The target is a Fur family transcriptional regulator from Dyadobacter sp. 50-39.

Target sequence: MIQMIPTEISRTPVNAAQSVLVGKLRAYCHANNLRRHPKREMIVETLQSLAQGATADHLWELIYQRGPKISFAGLYYSLNWLIAAGFVEKQGQGKQMTVYRARL

Starting minibinder sequence: DLAREMRRRVLGFIARNRESGDEARAGEAKRLLERLERIRAEKGLEALPSEEGVRALFAAIERGDDENAISHLKHLVREAQ

Predicted starting complex, target first:
């Protein structure tokens, strides 16, 4: 019988222009007369590539290594905006570790 | 004074975590506040905490987002160094 082995398809890096979620974010911004926000696009693209999501600190470190300097405060505000807009979900409450995941 | 308000809010956060039995988080918050204040005492006005960072810390504390409140404190220390 054929053995199911996870493929690398969902783990293959894609640039921001090819991310489905970035495309949806851009369409959302266009429809609502909002300017593009490259940092928010990078956040959703990064989270889309992480099957188990990330803590805010882990996400900050991944984005910081890629180039644009982002403050942790700025990341925190962007995550809250993305949650309110429906692109990111938050798991964990209060005293538990908070993990952020892309809402696909 | 933003620094005095930050101290007041962080002391409240420490107390809240002790009351709920999270001594590890309360201790870490205490160490981070003390380190931040020590750096500010050494550097004076050049080590003033960023308003954006302090306001984000307040938001995390108010929302009960305790792990991210610690992360905000860590980043405030990082910025002050």
């Amino acid at each position: 019988m054929i053995q199911m082995i996870p493929t690398e398809i969902s783990r293959t890096p894609v640039n921001a222009a090819q991310s489905v979620l970035v495309g949806k974010l851009r369409a959302y911004c266009h429809a609502n007369n909002l300017r593009r926000h490259p940092k928010r696009e990078m956040i959703v693209e990064t989270l889309q590539s992480l099957a188990q999501g990330a803590t805010a600190d882990h996400l900050w470190e991944l984005i910081y290594q890629r180039g644009p300097k982002i403050s942790f405060a700025g990341l925190y505000y962007s995550l809250n905006w993305l949650i309110a807009a429906g692109f990111v979900e938050k798991q964990g409450q209060g005293k538990q570790m908070t993990v952020y995941r892309a809402r696909l | 004074d933003l620094a005095r308000e930050m101290r007041r809010r962080v002391l409240g956060f420490i107390a809240r975590n002790r009351e709920s039995g999270d001594e590890a988080r309360a201790g870490e918050a205490k160490r981070l506040l003390e380190r931040l204040e020590r750096i500010r005492a050494e550097k004076g006005l050049e080590a003033l905490p960023s308003e954006e960072g302090v306001r984000a810390l307040f938001a995390a504390i108010e929302r009960g987002d305790d792990e991210n409140a610690i992360s905000h404190l860590k980043h405030l220390v990082r910025e002050a160094q």

Every structure and binding outcome described here is a computational prediction, not a measurement.

## Candidate 1

Asn68, in the binder's fourth helix, rests against target Tyr76 and hydrogen-bonds to Tyr100. True or false: relative to the starting template, mutating asparagine 68 to threonine would favor binding.

False; it is predicted to disfavor binding strongly. No reliable bound arrangement emerges, so the mutation is dropped. Threonine's short, branched side chain may be unable to reach Tyr100.

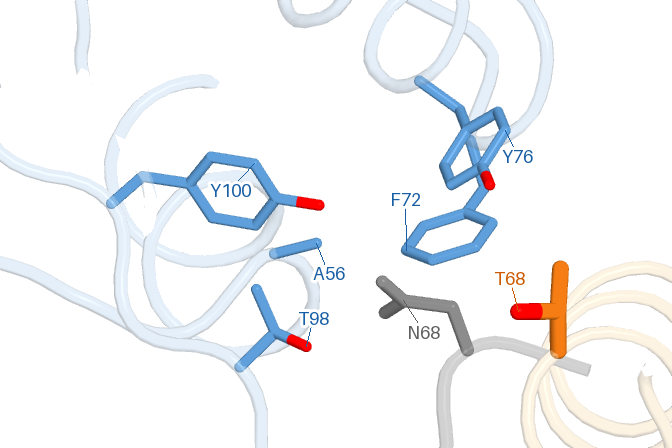
Asparagine 68 to threonine near target Tyr76 and Tyr100, with the old side chain gray, the new one orange and target residues blue. These views use one predicted model apiece and draw its polar contacts as dashes; only those that persist from model to model count as bonds in the text.

## Candidate 2

Arg63, in the binder's third helix, lies close to the target's similarly charged Lys90. Would the binder bind better or worse after mutating arginine 63 to asparagine?

Better, by prediction, and this becomes the template. Asn63 hydrogen-bonds to target Tyr76. In this setting, exchanging a possible repulsion for a polar contact probably helps.

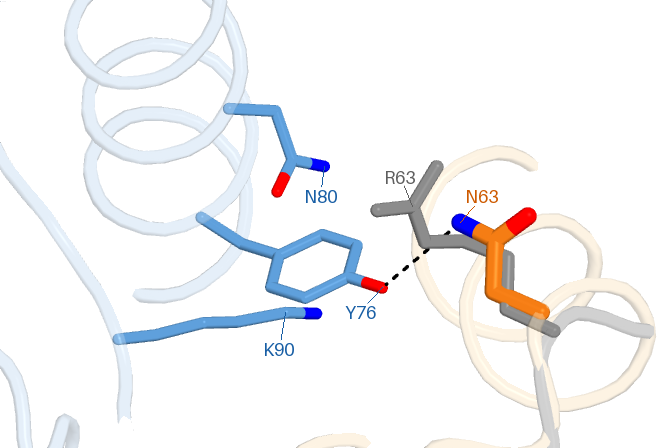
Arginine 63 to asparagine, with target Tyr76, Asn80 and Lys90.

## Candidate 3

Binder Asp65, in the loop between the third and fourth helices, hydrogen-bonds to target Tyr76 and forms a salt bridge with Lys90. How would you characterise the impact of aspartate 65 to glutamate on the bound state?

The modelled bound state is stabilised, and the mutation joins the template. Glu65 keeps both interactions and also lies against Tyr76, while binder Asp66 gains contact with target Gly94. The extra methylene seems to add packing without sacrificing charge pairing.

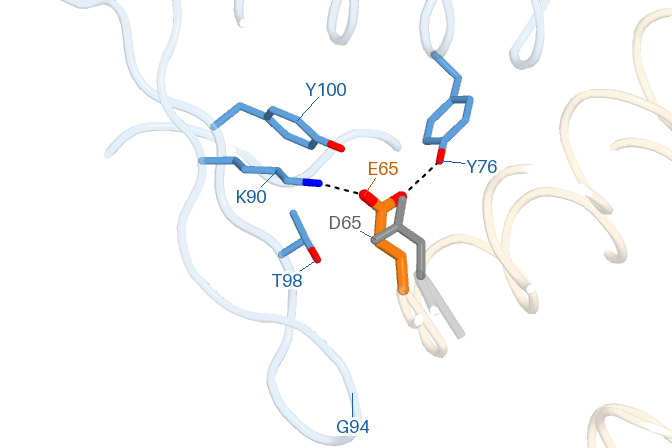
Aspartate 65 to glutamate, with target Tyr76, Lys90 and Gly94.

## Candidate 4

His72, in the binder's fourth helix, sits against the target's Phe72 and Tyr76. Would histidine 72 to phenylalanine be considered an affinity-maturing mutation?

No, predicted affinity erodes sharply, and histidine stays. The new ring keeps both partners and adds target Ala73, so the contacts do not explain the loss. The site may need a smaller or more polar ring.

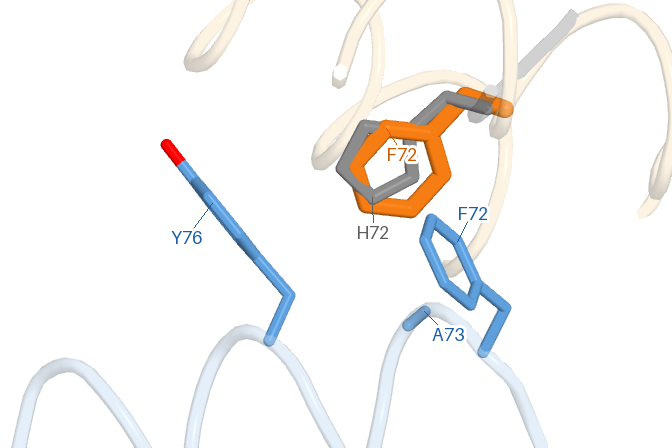
Histidine 72 to phenylalanine, with target Phe72, Ala73 and Tyr76.

## Candidate 5

Binder Ser71, in the fourth helix, hydrogen-bonds to target Asp57 and touches Phe72. True or false: relative to the template, serine 71 to alanine would favor binding.

False; predicted binding is essentially unaffected, and the template stands. Alanine loses the hydrogen bond but still meets target Phe72, suggesting that the hydroxyl contributes little.

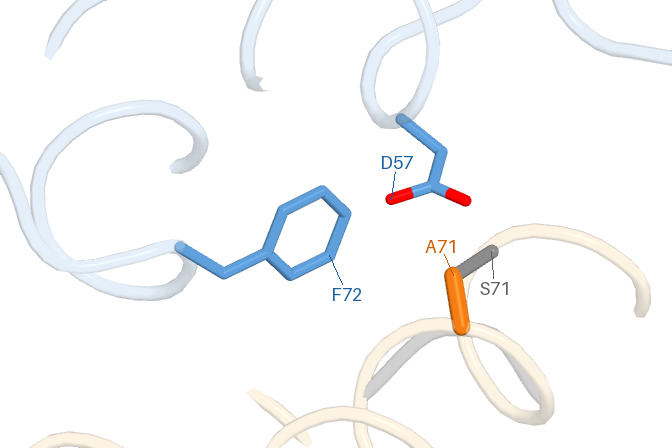
Serine 71 to alanine, with target Asp57 and Phe72.

## Candidate 6

Ala56, in the binder's third helix, nestles against target Ala73 and Tyr77, and its backbone hydrogen-bonds to that tyrosine. Would the binder bind better or worse after alanine 56 to serine?

Neither; binding is expected to be similar, so alanine remains. Serine preserves the same contacts, probably because it is nearly as small and the hydrogen bond needs only the backbone.

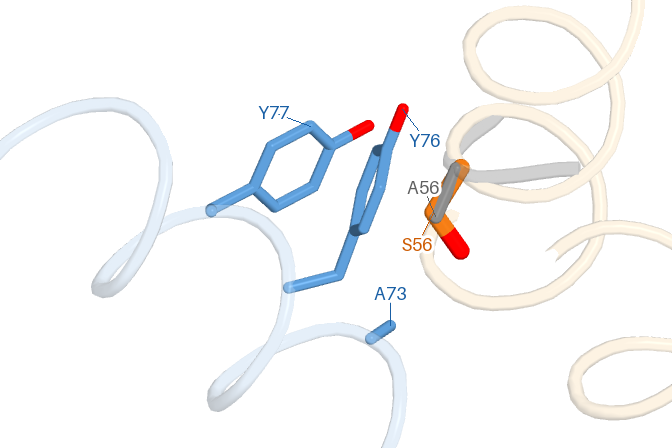
Alanine 56 to serine, with target Ala73, Tyr76 and Tyr77.

## Candidate 7

Binder Gly53, in the third helix, only grazes target Ala73. How would you characterise the impact of glycine 53 to arginine on the bound state?

The computed bound state is greatly destabilised, and glycine is retained. Arg53 forms a salt bridge with target Asp57, but the binder shifts. Its Ala56, Glu65 and Glu67 gain contacts with target Phe72, Tyr100 and Lys95, respectively. Meanwhile, its Glu52 and Ala56 leave target Ala73, and Glu52 loses its hydrogen bond to target Ser71. The long side chain apparently cannot fit without unseating the helix.

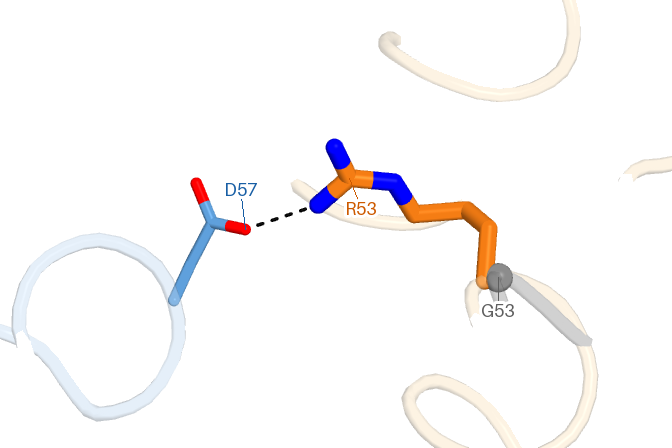
Glycine 53 to arginine, with target Asp57 and the old binder laid onto the new pose.

## Candidate 8

In the template, Arg25 of the binder's second helix just brushes target Gly94 and Lys95. Would arginine 25 to leucine count as affinity-maturing?

No, predicted affinity stays flat, and the mutation is not kept. Leu25 makes no lasting contact with the target, which suggests that this position is peripheral.

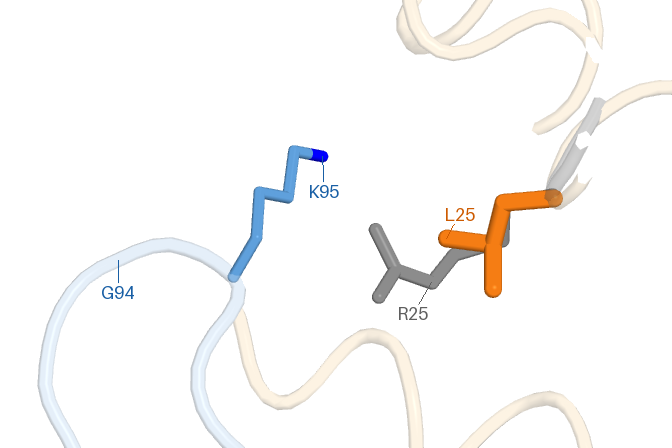
Arginine 25 to leucine, with target Gly94 and Lys95.

## Candidate 9

Asp66, at the start of the binder's fourth helix, leans on Gly94 in a target loop. True or false: aspartate 66 to leucine would favor binding.

False; modelled binding is about the same, so aspartate stays. Leucine touches target Gly94 and also Lys95, but extra nonpolar contact with this loop seems to be worth little.

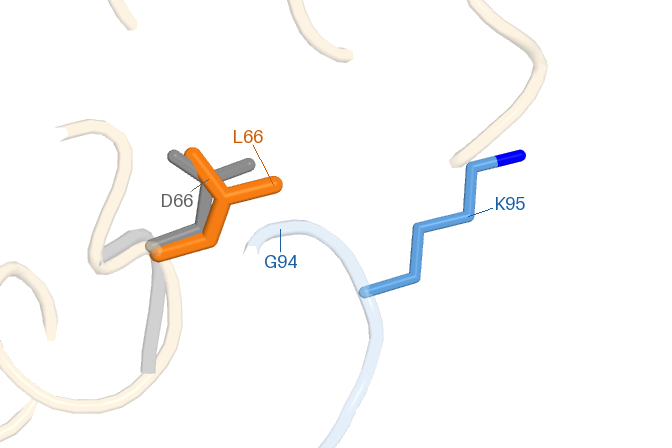
Aspartate 66 to leucine, with target Gly94 and Lys95.

## Candidate 10

Glu52, in the binder's third helix, hydrogen-bonds to target Ser71 and contacts Ala73. Would the binder bind better or worse after glutamate 52 to phenylalanine?

Much worse, the prediction suggests, and the template is unchanged. The ring spreads across target Ala73, Gly74 and Tyr77 but cannot hydrogen-bond to Ser71. That polar anchor likely matters more than the added surface.

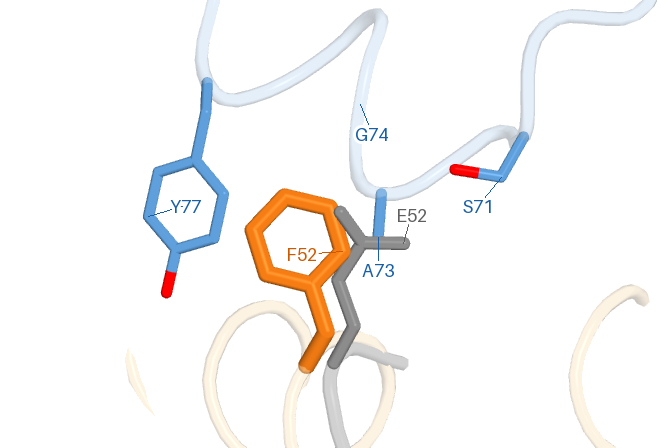
Glutamate 52 to phenylalanine, with target Ser71, Ala73, Gly74 and Tyr77.

## Candidate 11

Binder His75, in the fourth helix, hydrogen-bonds to target Asp57 and lies against Trp60 and Phe72. How would you characterise the impact of histidine 75 to phenylalanine on the bound state?

The predicted bound state is strongly destabilised, so histidine is kept. Phenylalanine retains the aromatic partners but loses the bond to Asp57, and binder Gly64 and Asp66 both let go of target Gly94. A ring without polar atoms seems a poor substitute beside an acidic residue.

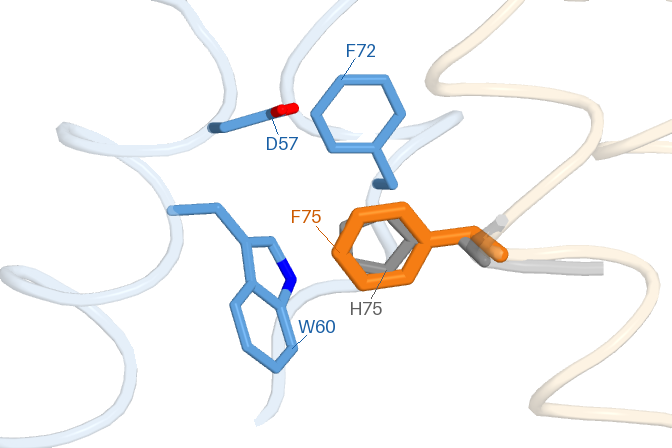
Histidine 75 to phenylalanine, with target Asp57, Trp60 and Phe72.

## Candidate 12

Arg55, in the binder's third helix, makes only glancing contact with target Tyr77. Would arginine 55 to isoleucine be considered affinity-maturing?

No, it erodes predicted affinity and is set aside. Isoleucine touches Tyr77 just as lightly, so the contacts offer no explanation. A branched side chain may suit the binder's own helix less well.

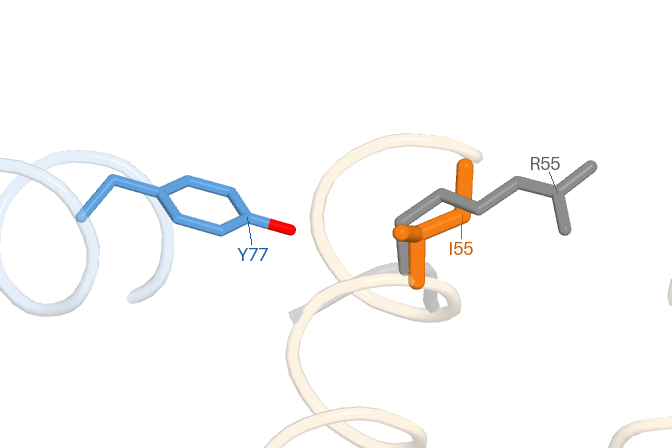
Arginine 55 to isoleucine, with target Tyr77.

## Candidate 13

The template's His75 still bonds to target Asp57 while contacting Trp60 and Phe72. True or false: histidine 75 to asparagine would favor binding.

False; it is expected to disfavor binding heavily, and histidine stays. The binder finds no dependable placement. Together with the phenylalanine result, this suggests that the site needs both a ring and polarity.

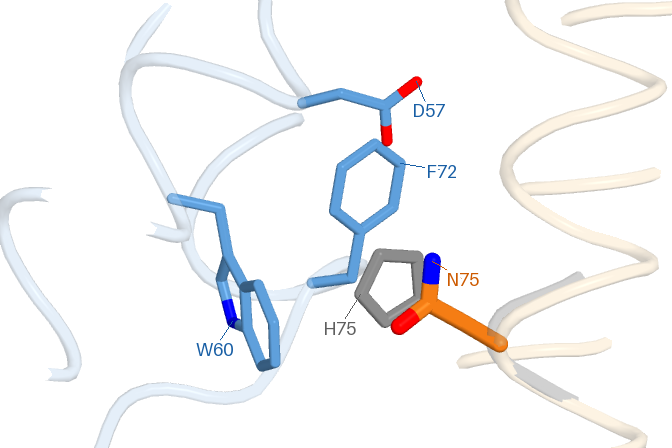
Histidine 75 to asparagine, with target Asp57, Trp60 and Phe72.

## Candidate 14

Glu67, early in the binder's fourth helix, skims target Gly94 and Met97. Would the binder bind better or worse after glutamate 67 to aspartate?

Better, as modelled, and this is the new template. Asp67 settles against target Met97 and Thr98 and hydrogen-bonds to both the backbone and side chain of Thr98. The shorter side chain probably holds its carboxylate at a more suitable distance from this loop.

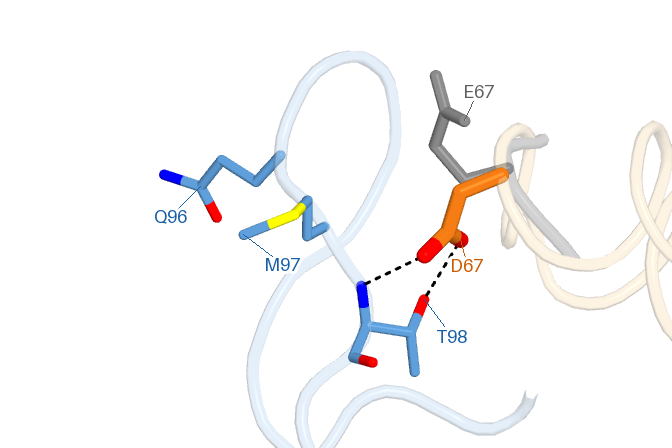
Glutamate 67 to aspartate, with target Gln96, Met97 and Thr98.

## Candidate 15

Binder Asn68 continues to touch target Tyr76 and hydrogen-bond to Tyr100. How would you characterise the impact of asparagine 68 to glutamine on the bound state?

The modelled bound state is destabilised, and asparagine remains. Gln68 keeps both interactions and adds packing and a hydrogen bond with target Thr98, while binder Arg78 meets target Trp60. However, the backbones of binder Ser20, Asn63 and Gly64 lose their hydrogen bonds to target Lys95, Gln93 and Gly94, respectively. The longer amide may nudge that loop away.

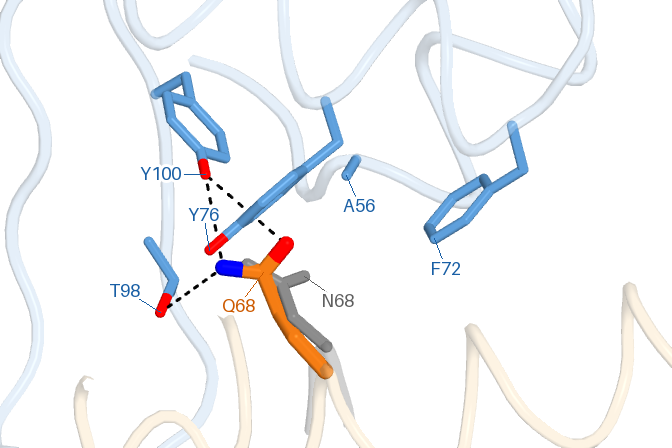
Asparagine 68 to glutamine, with target Tyr76, Thr98 and Tyr100.

## Candidate 16

With binder Asn63, Glu65 and Asp67 now in place, Asn68 has the same target partners, Tyr76 and Tyr100. Would asparagine 68 to threonine be affinity-maturing in this template?

No, computed affinity falls, though less steeply than before, and the mutation is again dropped. Thr68 touches Tyr76 but makes no bond to Tyr100, and binder Asp67 loses its packing against target Thr98. Threonine appears too short for the job.

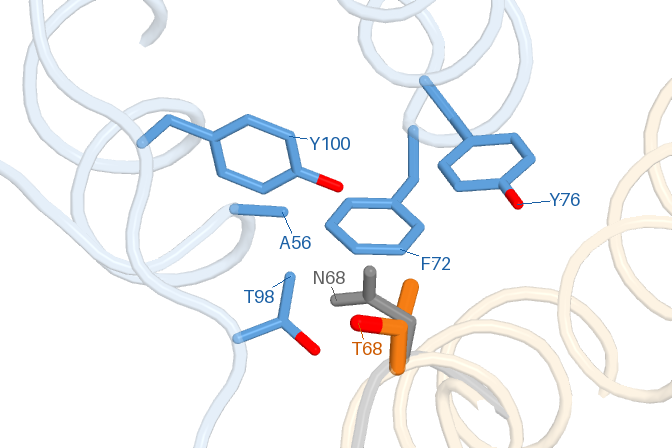
Asparagine 68 to threonine, with target Tyr76, Thr98 and Tyr100.

## Candidate 17

Binder Asn68, beside target Tyr76 and bonded to Tyr100, has aromatic surroundings. True or false: asparagine 68 to phenylalanine would favor binding.

False; it is predicted to disfavor binding greatly, and the template stands. The ring contacts target Ala56, Phe72, Tyr76 and Tyr100 but offers no hydrogen bond. Binder Glu52 leaves target Tyr77, and binder Ser20 and Ala60 lose backbone bonds to target Lys95 and Tyr76. All the substitutions here point to a need for asparagine's particular length and polarity.

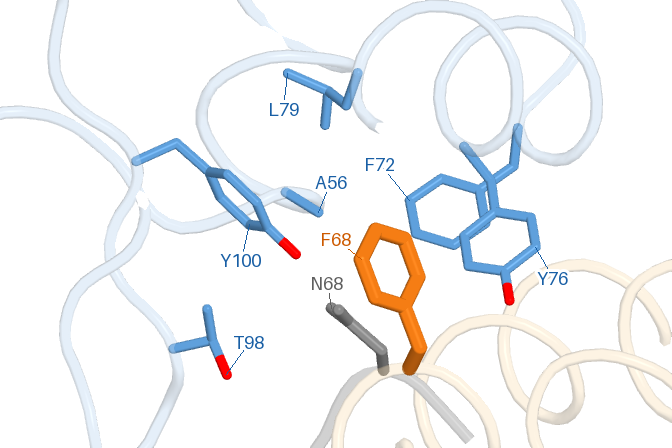
Asparagine 68 to phenylalanine, with target Ala56, Phe72, Tyr76 and Tyr100.

## Candidate 18

Binder Asn63 hydrogen-bonds to target Tyr76 and, through its backbone, to Gln93. Would the binder bind better or worse after reverting asparagine 63 to arginine?

Neither; predicted binding is similar, and asparagine is retained. Arg63 bonds to target Asn80 instead, while binder Ala60 loses its backbone bond to target Tyr76. The new partner may offset the losses, so asparagine's earlier advantage seems to depend on the surrounding residues.

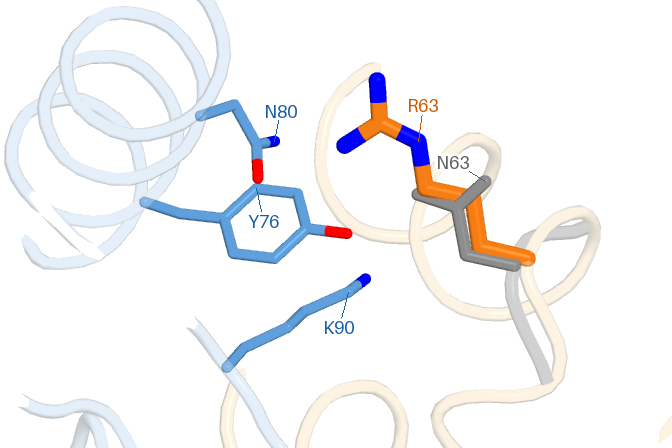
Asparagine 63 to arginine, with target Tyr76, Asn80 and Lys90.

## What the predictions favor

The best design is candidate 14, which combines arginine 63 to asparagine, aspartate 65 to glutamate and glutamate 67 to aspartate. It is predicted to bind far better than the starting design, through a confidently modelled interface.

Final sequence: DLAREMRRRVLGFIARNRESGDEARAGEAKRLLERLERIRAEKGLEALPSEEGVRALFAAIENGEDDNAISHLKHLVREAQ

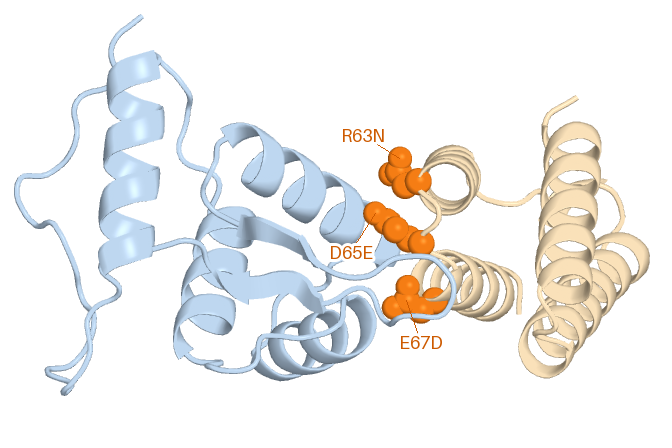
The final complex, with the target pale blue, the binder pale orange and the side chains that differ from the start as orange spheres.

The predictions favor polar side chains of well-matched length around the target's Tyr76 and its Gln93 to Thr98 loop. The binder's Glu65 serves target Tyr76 and Lys90, its Asp67 holds Thr98, and its Asn68 links Tyr76 with Tyr100. Asparagine also suits binder position 63, although arginine does about as well in the final context.

Against the target's aromatic patch of Trp60, Phe72 and Tyr76, the predictions favor histidines at binder positions 72 and 75, even though His75's bond to target Asp57 is not evident in the final model. On the third helix, they favor keeping Glu52 for target Ser71, glycine at 53, arginine at 55 and a small residue at 56. Binder positions 25, 66 and 71 tolerate the substitutions tried, without gain.

The main thing to avoid is trading a fitted polar residue for nonpolar bulk: phenylalanine at 52, 68, 72 or 75 sharply weakens predicted binding, even where it touches more of the target. A new salt bridge or hydrogen bond is likewise disfavored when it comes with a shifted binder or with lost backbone bonds to the target's loop.